The target was a general stress protein from Bacteroidota.

Target sequence: MGDIQNLSDKDAIKKMQELGSGETCLFCTFGEGEDEDLQFRPMSTLAIDDNGHCWFFSDRRSAKDEQIDEYNKVYLLYSNPGKQNYMAIEGSAIVSRDQAKIDELWNPIAKAWFKDGKDDPYISVIEVTPHKAHYWDTKHGKMISFLKILAAAVTGKTMDDGVEGKLQVP

Starting minibinder sequence: DDILDKLFKKIINGEMTIKELIKALKEYGYTPEEVMKALEKFLEKNGYDSEKNQILSAIILLVIIRLSR

This is the structural model for those sequences.
Amino acid sequence: MGDIQNLSDKDAIKKMQELGSGETCLFCTFGEGEDEDLQFRPMSTLAIDDNGHCWFFSDRRSAKDEQIDEYNKVYLLYSNPGKQNYMAIEGSAIVSRDQAKIDELWNPIAKAWFKDGKDDPYISVIEVTPHKAHYWDTKHGKMISFLKILAAAVTGKTMDDGVEGKLQVP
Amino acid sequence: DDILDKLFKKIINGEMTIKELIKALKEYGYTPEEVMKALEKFLEKNGYDSEKNQILSAIILLVIIRLSR
């Protein structure tokens, strides 16, 4: 069943925001060869909004934007080894050039990457729609998987997943 | 854990691909929980800077997700 709104999606989104919003992640993109074409790089998470969508700036000429156009599956990997907690978000990405969104998300840290400012013609926005989130709290010996299904409007996929994995430990 | 420590060193040094690491972990029979516990001990012992620790641990997250599939 693909009804994320009736389960713990609100709690999952809160956790995603706690661990990911404003944080650097390892952003993983795939080509048609999947693991054979895997590329990754650190990226700043501009925001994880109240719908769980994760927002990034990118360069539309980059290999990652090209890989996303070819195969939109991405992984966002957040790790806090000092705090012994970790999160992985599996999602689908869309690359766009929405000036209103660029203006909304712009911040001084982005200036280090886009020296011509928010009017740089090569800025792109990546919106990641989450499909699954995994959370590990190894300090308390817990691994918890949150299975979150959002409707993927672009490809016509059926997003039916009635599985929510929790690994409860003492 | 000498085996996992060696694998972690190889992946962070670029001497092993993620596909090869997944295969090795399957061959040795490690669980995701075992890998994460060993990773945290490895990071404490080896004193990498926070960027390398974050990158290595993030790569290992990807690996254990793929290992579980």
């Amino acid at each position: 069943m693909g009804d994320i709104q009736n389960l713990s999606d609100k709690d999952a989104i809160k956790k995603m925001q706690e661990l990911g919003s404003g944080e650097t992640c390892l952003f993983c993109t795939f080509g048609e060869g999947e693991d054979e074409d895997l590329q990754f790089r650190p990226m700043s998470t501009l925001a994880i909004d109240d719908n769980g969508h994760c927002w990034f700036f990118s360069d539309r000429r980059s290999a990652k934007d090209e890989q996303i156009d070819e195969y939109n599956k991405v992984y966002l990997l957040y790790s806090n080894p000092g705090k012994q907690n970790y999160m992985a978000i599996e999602g689908s990405a869309i690359v766009s050039r929405d000036q209103a969104k660029i203006d909304e998300l712009w911040n001084p840290i982005a200036k280090a990457w886009f020296k011509d400012g928010k009017d740089d013609p090569y800025i792109s926005v990546i919106e990641v729609t989450p499909h699954k989130a995994h959370y590990w709290d190894t300090k308390h010996g817990k691994m918890i998987s949150f299975l979150k299904i959002l409707a993927a409007a672009v490809t016509g996929k059926t997003m039916d997943d009635g599985v929510e994995g929790k690994l409860q430990v003492p | 854990d000498d085996i996992l420590d060696k694998l972690f060193k190889k992946i962070i040094n670029g001497e092993m691909t993620i596909k090869e690491l997944i295969k090795a972990l399957k061959e040795y029979g490690y669980t995701p929980e075992e890998v994460m516990k060993a990773l945290e001990k490895f990071l404490e012992k080896n004193g990498y800077d926070s960027e390398k620790n974050q990158i290595l641990s993030a790569i290992i997250l990807l690996v254990i997700i793929r290992l579980s599939r």

All structures were predicted, and every binding outcome was computed from them rather than measured.

The Asn53→Val/Leu61→Thr mutant, altered in binder helix 4, was a poorer predicted binder than the starting design, which remained the template. Leu61 had lain against target Leu77, Tyr86 and Trp136, whereas the smaller, polar threonine kept only Trp136. This loss of hydrophobic contact probably outweighed the closer fit of Val53 to target Pro81.

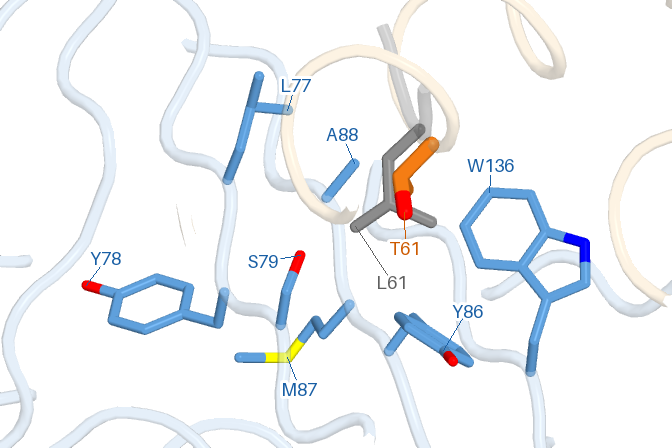
Leu61→Thr near target Leu77, Tyr86 and Trp136, with the old side chain gray, the new one orange and target residues blue. Only one of the repeated predictions is pictured each time, with dashes for its possible hydrogen bonds; a bond that most other predictions lack is treated as absent in the text.

Ile18→Met, in helix 2, left predicted binding essentially unchanged and was not kept. Both hydrophobic side chains rested on target Leu38, suggesting that either could fill this role.

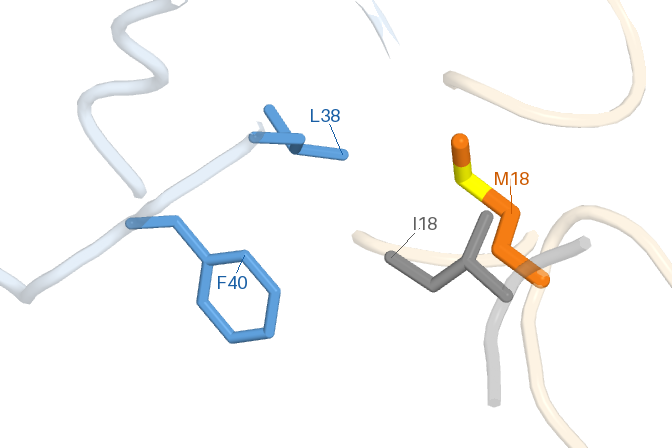
Ile18→Met beside target Leu38 and Phe40.

Predicted binding was much weaker with Ile22→Val/Met36→Gln/Glu40→Lys/Leu43→Gln, and the mutant could not be placed reliably on the target. In the template, Met36 of helix 3 contacted target Tyr86 and Thr138, while Glu40 hydrogen-bonded to both and to Gln84. Added polarity and charge reversal may have disrupted this patch, but no single substitution could be blamed.

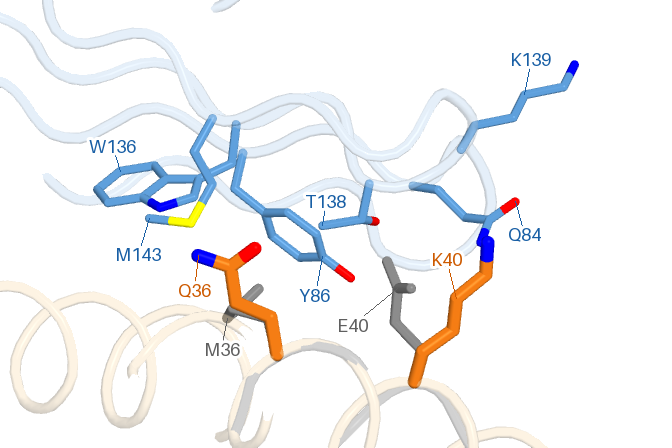
Met36→Gln/Glu40→Lys, laid onto the template's pose, near target Gln84, Tyr86 and Thr138.

Ile18→Trp/Arg66→Val gave a poorer predicted binder. Trp18 reached target Phe40 as well as Leu38. However, Arg66 in helix 4 had formed salt bridges with target Glu34 and Asp35, hydrogen-bonded to Tyr75 and lain against Phe30. The short, uncharged valine merely grazed Asp35, a plausible source of the decline.

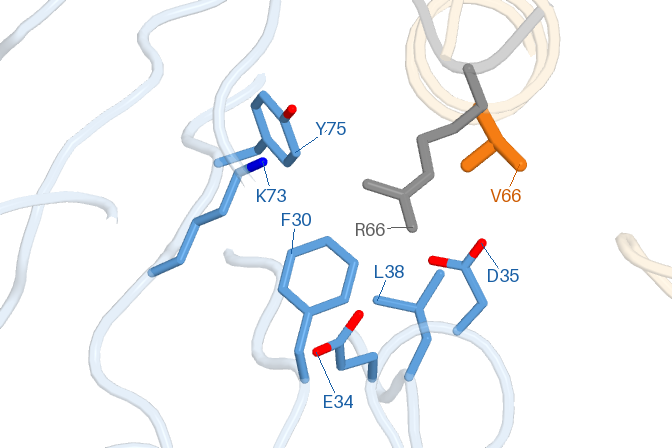
Arg66→Val near target Phe30, Glu34, Asp35 and Tyr75.

With Leu62→Met/Arg66→Gln, predicted binding was weaker than the template's. Met62 retained target Leu38 and Tyr75 and added Leu77, but Gln66 lost the salt bridges and only brushed Tyr75. Together with the valine mutant, this suggested a need for positive charge at binder position 66, although neither mutant isolated it.

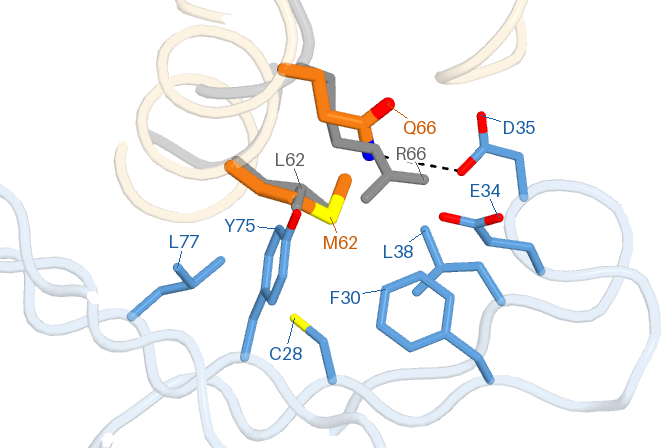
Leu62→Met/Arg66→Gln near target Glu34, Asp35, Leu38, Tyr75 and Leu77.

The Ile22→Leu/Glu40→Ile/Ile55→Val/Ile64→Lys mutant was a far poorer predicted binder, and its binding position was uncertain. It removed the hydrogen-bonding group of Glu40 and put a charge where Ile64 had met target Trp136. Either could have been costly, whereas binder residues 22 and 55 had made little or no target contact.

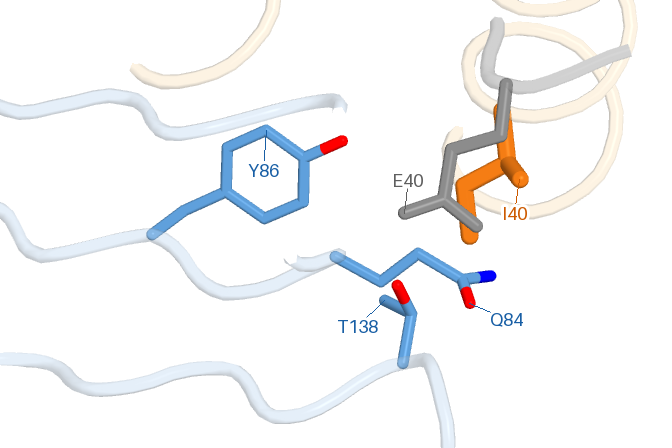
Glu40→Ile, laid onto the template's pose, near target Gln84, Tyr86 and Thr138.

Lys37→Ser/Arg69→Gln produced a better predicted binder, which became the template. Neither residue at position 37 contacted the target consistently. The terminal Arg69 had paired with target Glu90 but also lay near the positive Lys73, while neutral glutamine lightly touched Tyr75 and Glu90. Relief of repulsion may have outweighed the lost salt bridge, though Ser37 could also have contributed.

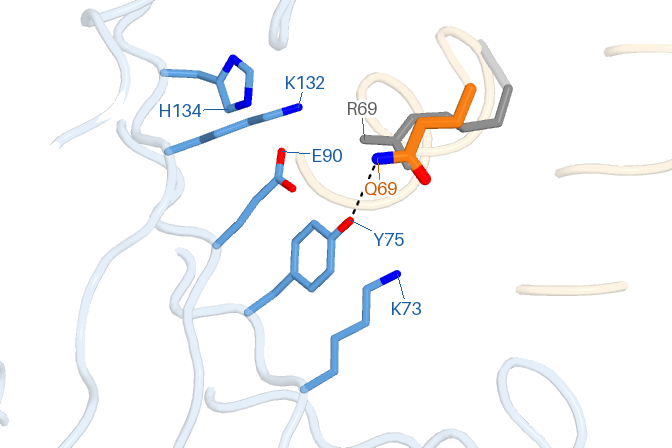
Arg69→Gln near target Lys73, Tyr75 and Glu90.

Leu62→Phe strengthened predicted binding and was carried forward. In the template, this helix 4 leucine contacted target Tyr75 and Leu77, and phenylalanine extended to Phe30 and Leu38 as well. The larger ring apparently filled this hydrophobic surface more completely, even as binder Met36 and Glu40 lost their hold on target Thr138.

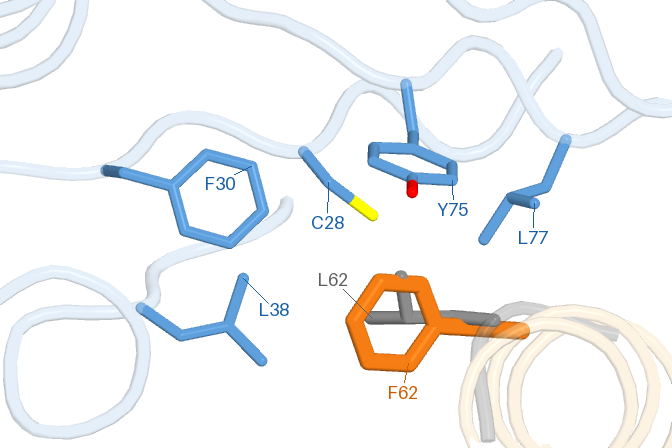
Leu62→Phe among target Phe30, Leu38, Tyr75 and Leu77.

Ser68→Trp, near the end of helix 4, weakened predicted binding. Neither side chain made a persistent target contact, so local interactions did not explain the result. Elsewhere, some contacts were gained, while binder Tyr48 left target Pro81 and Gly82 and binder Leu61 left target Leu77.

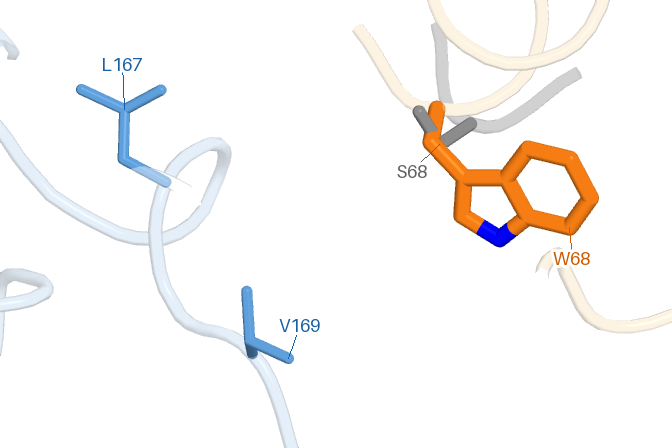
Ser68→Trp with target Leu167 and Val169.

For Ser57→Tyr/Leu61→Ile/Ile65→Met/Ser68→Tyr, predicted binding was far weaker, with no dependable model of the complex. Ser57 had hydrogen-bonded to target Ser79, Leu61 had fitted against Leu77, Tyr86, Met87 and Ala88, and Ile65 had met His134. A bulky tyrosine at position 57 and reshaped side chains along helix 4 may have prevented it from seating on the target's strands.

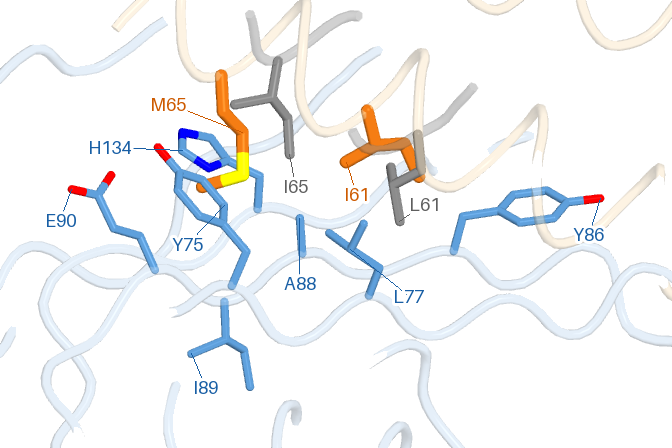
Leu61→Ile/Ile65→Met near target Leu77, Tyr86, Ala88 and His134.

On its own, Glu40→Ile made a poorer predicted binder. Glu40 by then only skimmed target Gln84 and Tyr86, and isoleucine was similarly loose against Tyr86 and Thr138. The binder shifted, and its Leu61 lost target Leu77, Met87 and Ala88, so the cost may have been indirect.

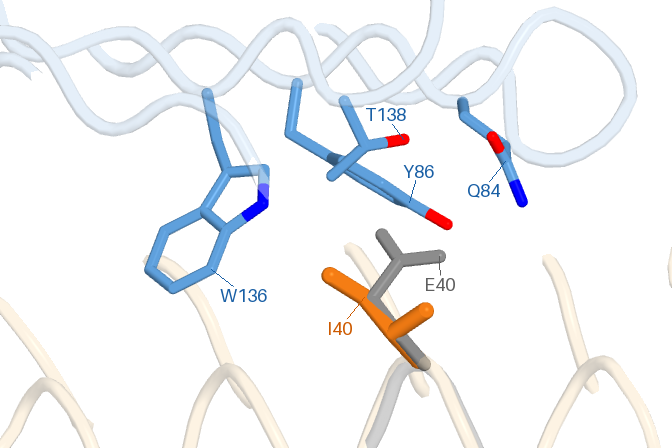
Glu40→Ile near target Gln84, Tyr86 and Thr138, with the old binder laid onto the new pose.

Predicted binding was stronger with Leu39→Met, the next template. Leucine in helix 3 had scarcely reached target Tyr86, whereas the longer, flexible methionine settled against it. Binder Met36 and Glu40 also regained target Thr138, suggesting a better-seated helix despite some lost contacts from helix 4.

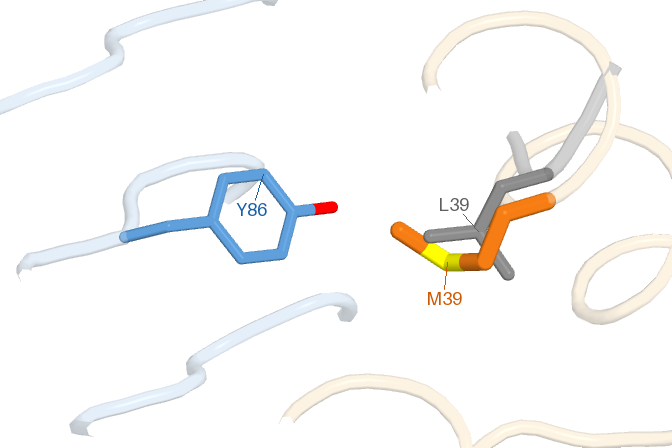
Leu39→Met beside target Tyr86.

Ile18→Ala/Lys19→Arg/Glu40→Ile/Ile65→Val yielded a better predicted binder and was adopted as the template. Ala18 kept target Phe40 but gave up Leu38, and Arg19 preserved the salt bridge to Glu36 while adding contact with Asp35. Ile40 touched Thr138 without the former hydrogen bonds, and Val65 retained Tyr75, His134 and Trp136. Binder Phe62 gained target Cys28, Phe40 and Leu77, perhaps because smaller side chains nearby allowed a closer approach. Since Glu40→Ile alone had been unfavorable in an earlier template, it may simply have been tolerated here.

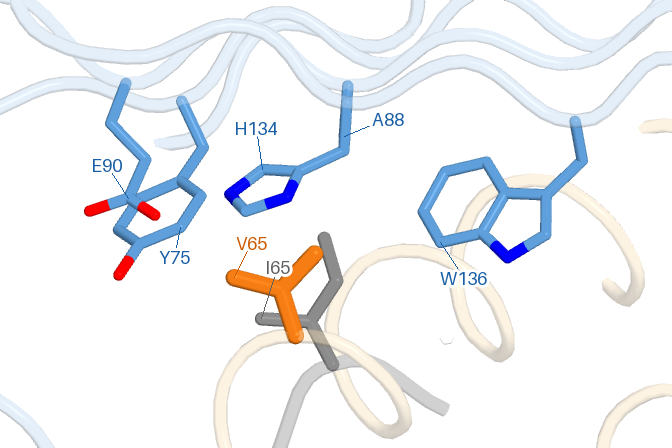
Ile65→Val near target Tyr75, His134 and Trp136.

The Glu33→Asp/Met39→His/Ser57→Ala/Ala58→Gly mutant was a poorer predicted binder. His39 lost the contact with target Tyr86, Ala57 could not make the serine's hydrogen bond to Ser79, and Gly58 lacked the methyl group that had rested on Leu26. Any of these losses might have mattered, while binder residue 33 remained in only faint contact with target Met143.

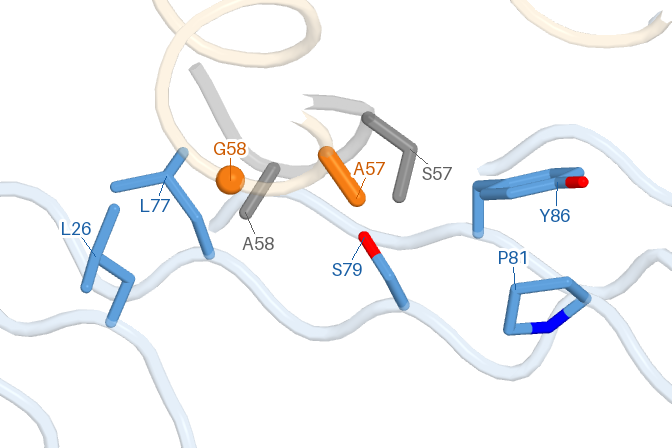
Ser57→Ala/Ala58→Gly near target Leu26, Leu77 and Ser79.

Phe62→Gln made predicted binding much weaker and left the binder without a well-defined placement. The ring had been surrounded by target Cys28, Phe30, Leu38, Phe40, Tyr75 and Leu77. A polar amide would be costly to bury there, and this single substitution pointed to binder position 62 as a hydrophobic anchor.

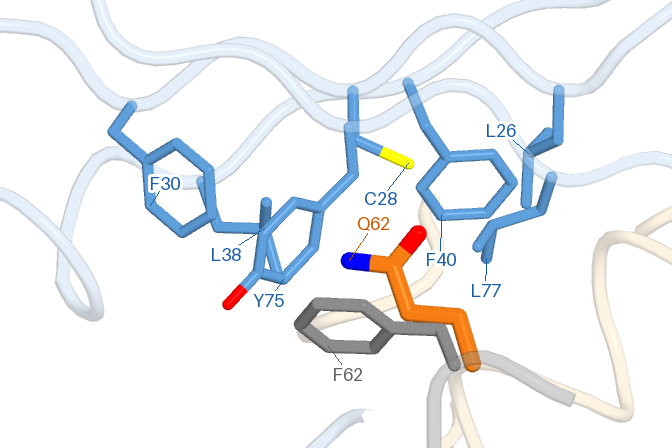
Phe62→Gln among target Cys28, Phe30, Leu38, Phe40, Tyr75 and Leu77.

Arg19→Ile/Tyr48→His/Ile55→Phe/Ala58→Val resulted in a far poorer predicted binder, in a shifted pose. Ile19 touched target Asp35 but lost the salt bridge to Glu36, His48 lost the tyrosine's contacts with Pro81 and Gly82, and Phe55 found no steady partner. Val58 still met target Leu26, though its added bulk may have displaced the helix. These effects could not be separated.

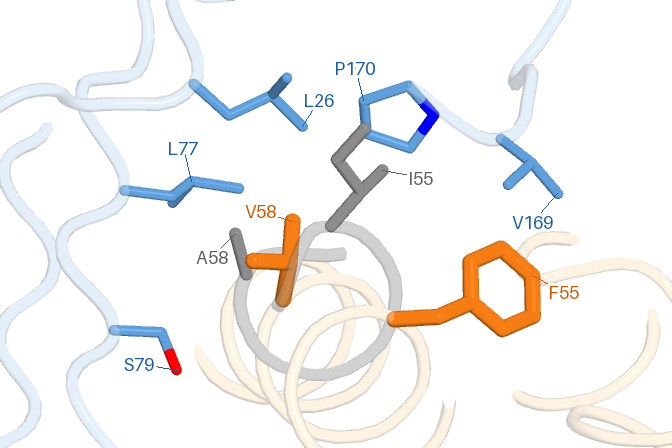
Ile55→Phe/Ala58→Val near target Leu26, Leu77 and Ser79.

The best design carried Ile18→Ala/Lys19→Arg/Lys37→Ser/Leu39→Met/Glu40→Ile/Leu62→Phe/Ile65→Val/Arg69→Gln. It was a far better predicted binder than the starting design, with a confidently modelled interface.

Final sequence: DDILDKLFKKIINGEMTARELIKALKEYGYTPEEVMSAMIKFLEKNGYDSEKNQILSAIILFVIVRLSQ

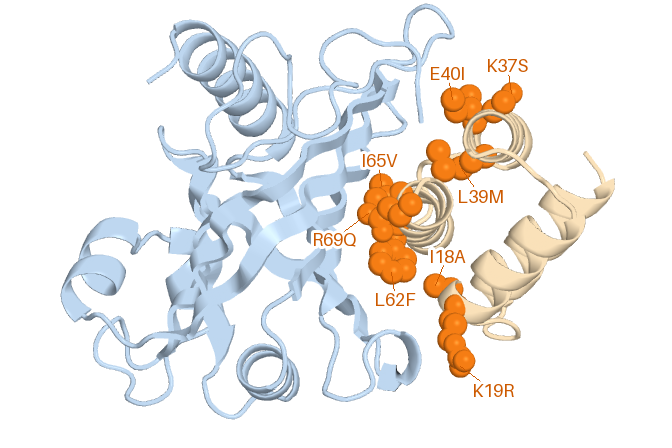
The final complex, with the target pale blue, the binder pale orange and side chains that differ from the start as orange spheres.

Overall, the predictions favored a hydrophobic face on binder helix 4 laid across the target's strands. The clearest preference was for phenylalanine at position 62, in the pocket lined by target Phe30, Leu38, Phe40, Tyr75 and Leu77. Binder Leu61, Ile64 and Val65 covered target Trp136 and its surroundings, while Met39, supported by Met36, suited target Tyr86. On the weaker evidence of combined substitutions, the predictions also favored small residues at binder positions 57 and 58, with serine bonding to target Ser79 and alanine against Leu26, and binder Tyr48 over target Pro81 and Gly82. The same evidence supported positive side chains at binder positions 19 and 66, facing target Glu36 and Asp35, and neutral glutamine at position 69, which hydrogen-bonded to target Glu90. The predictions argued against glutamine at binder position 62, tryptophan at 68 and Glu40→Ile in isolation and, more tentatively, against polar residues at 36, 39, 61 and 64 or added bulk at 57 and 58.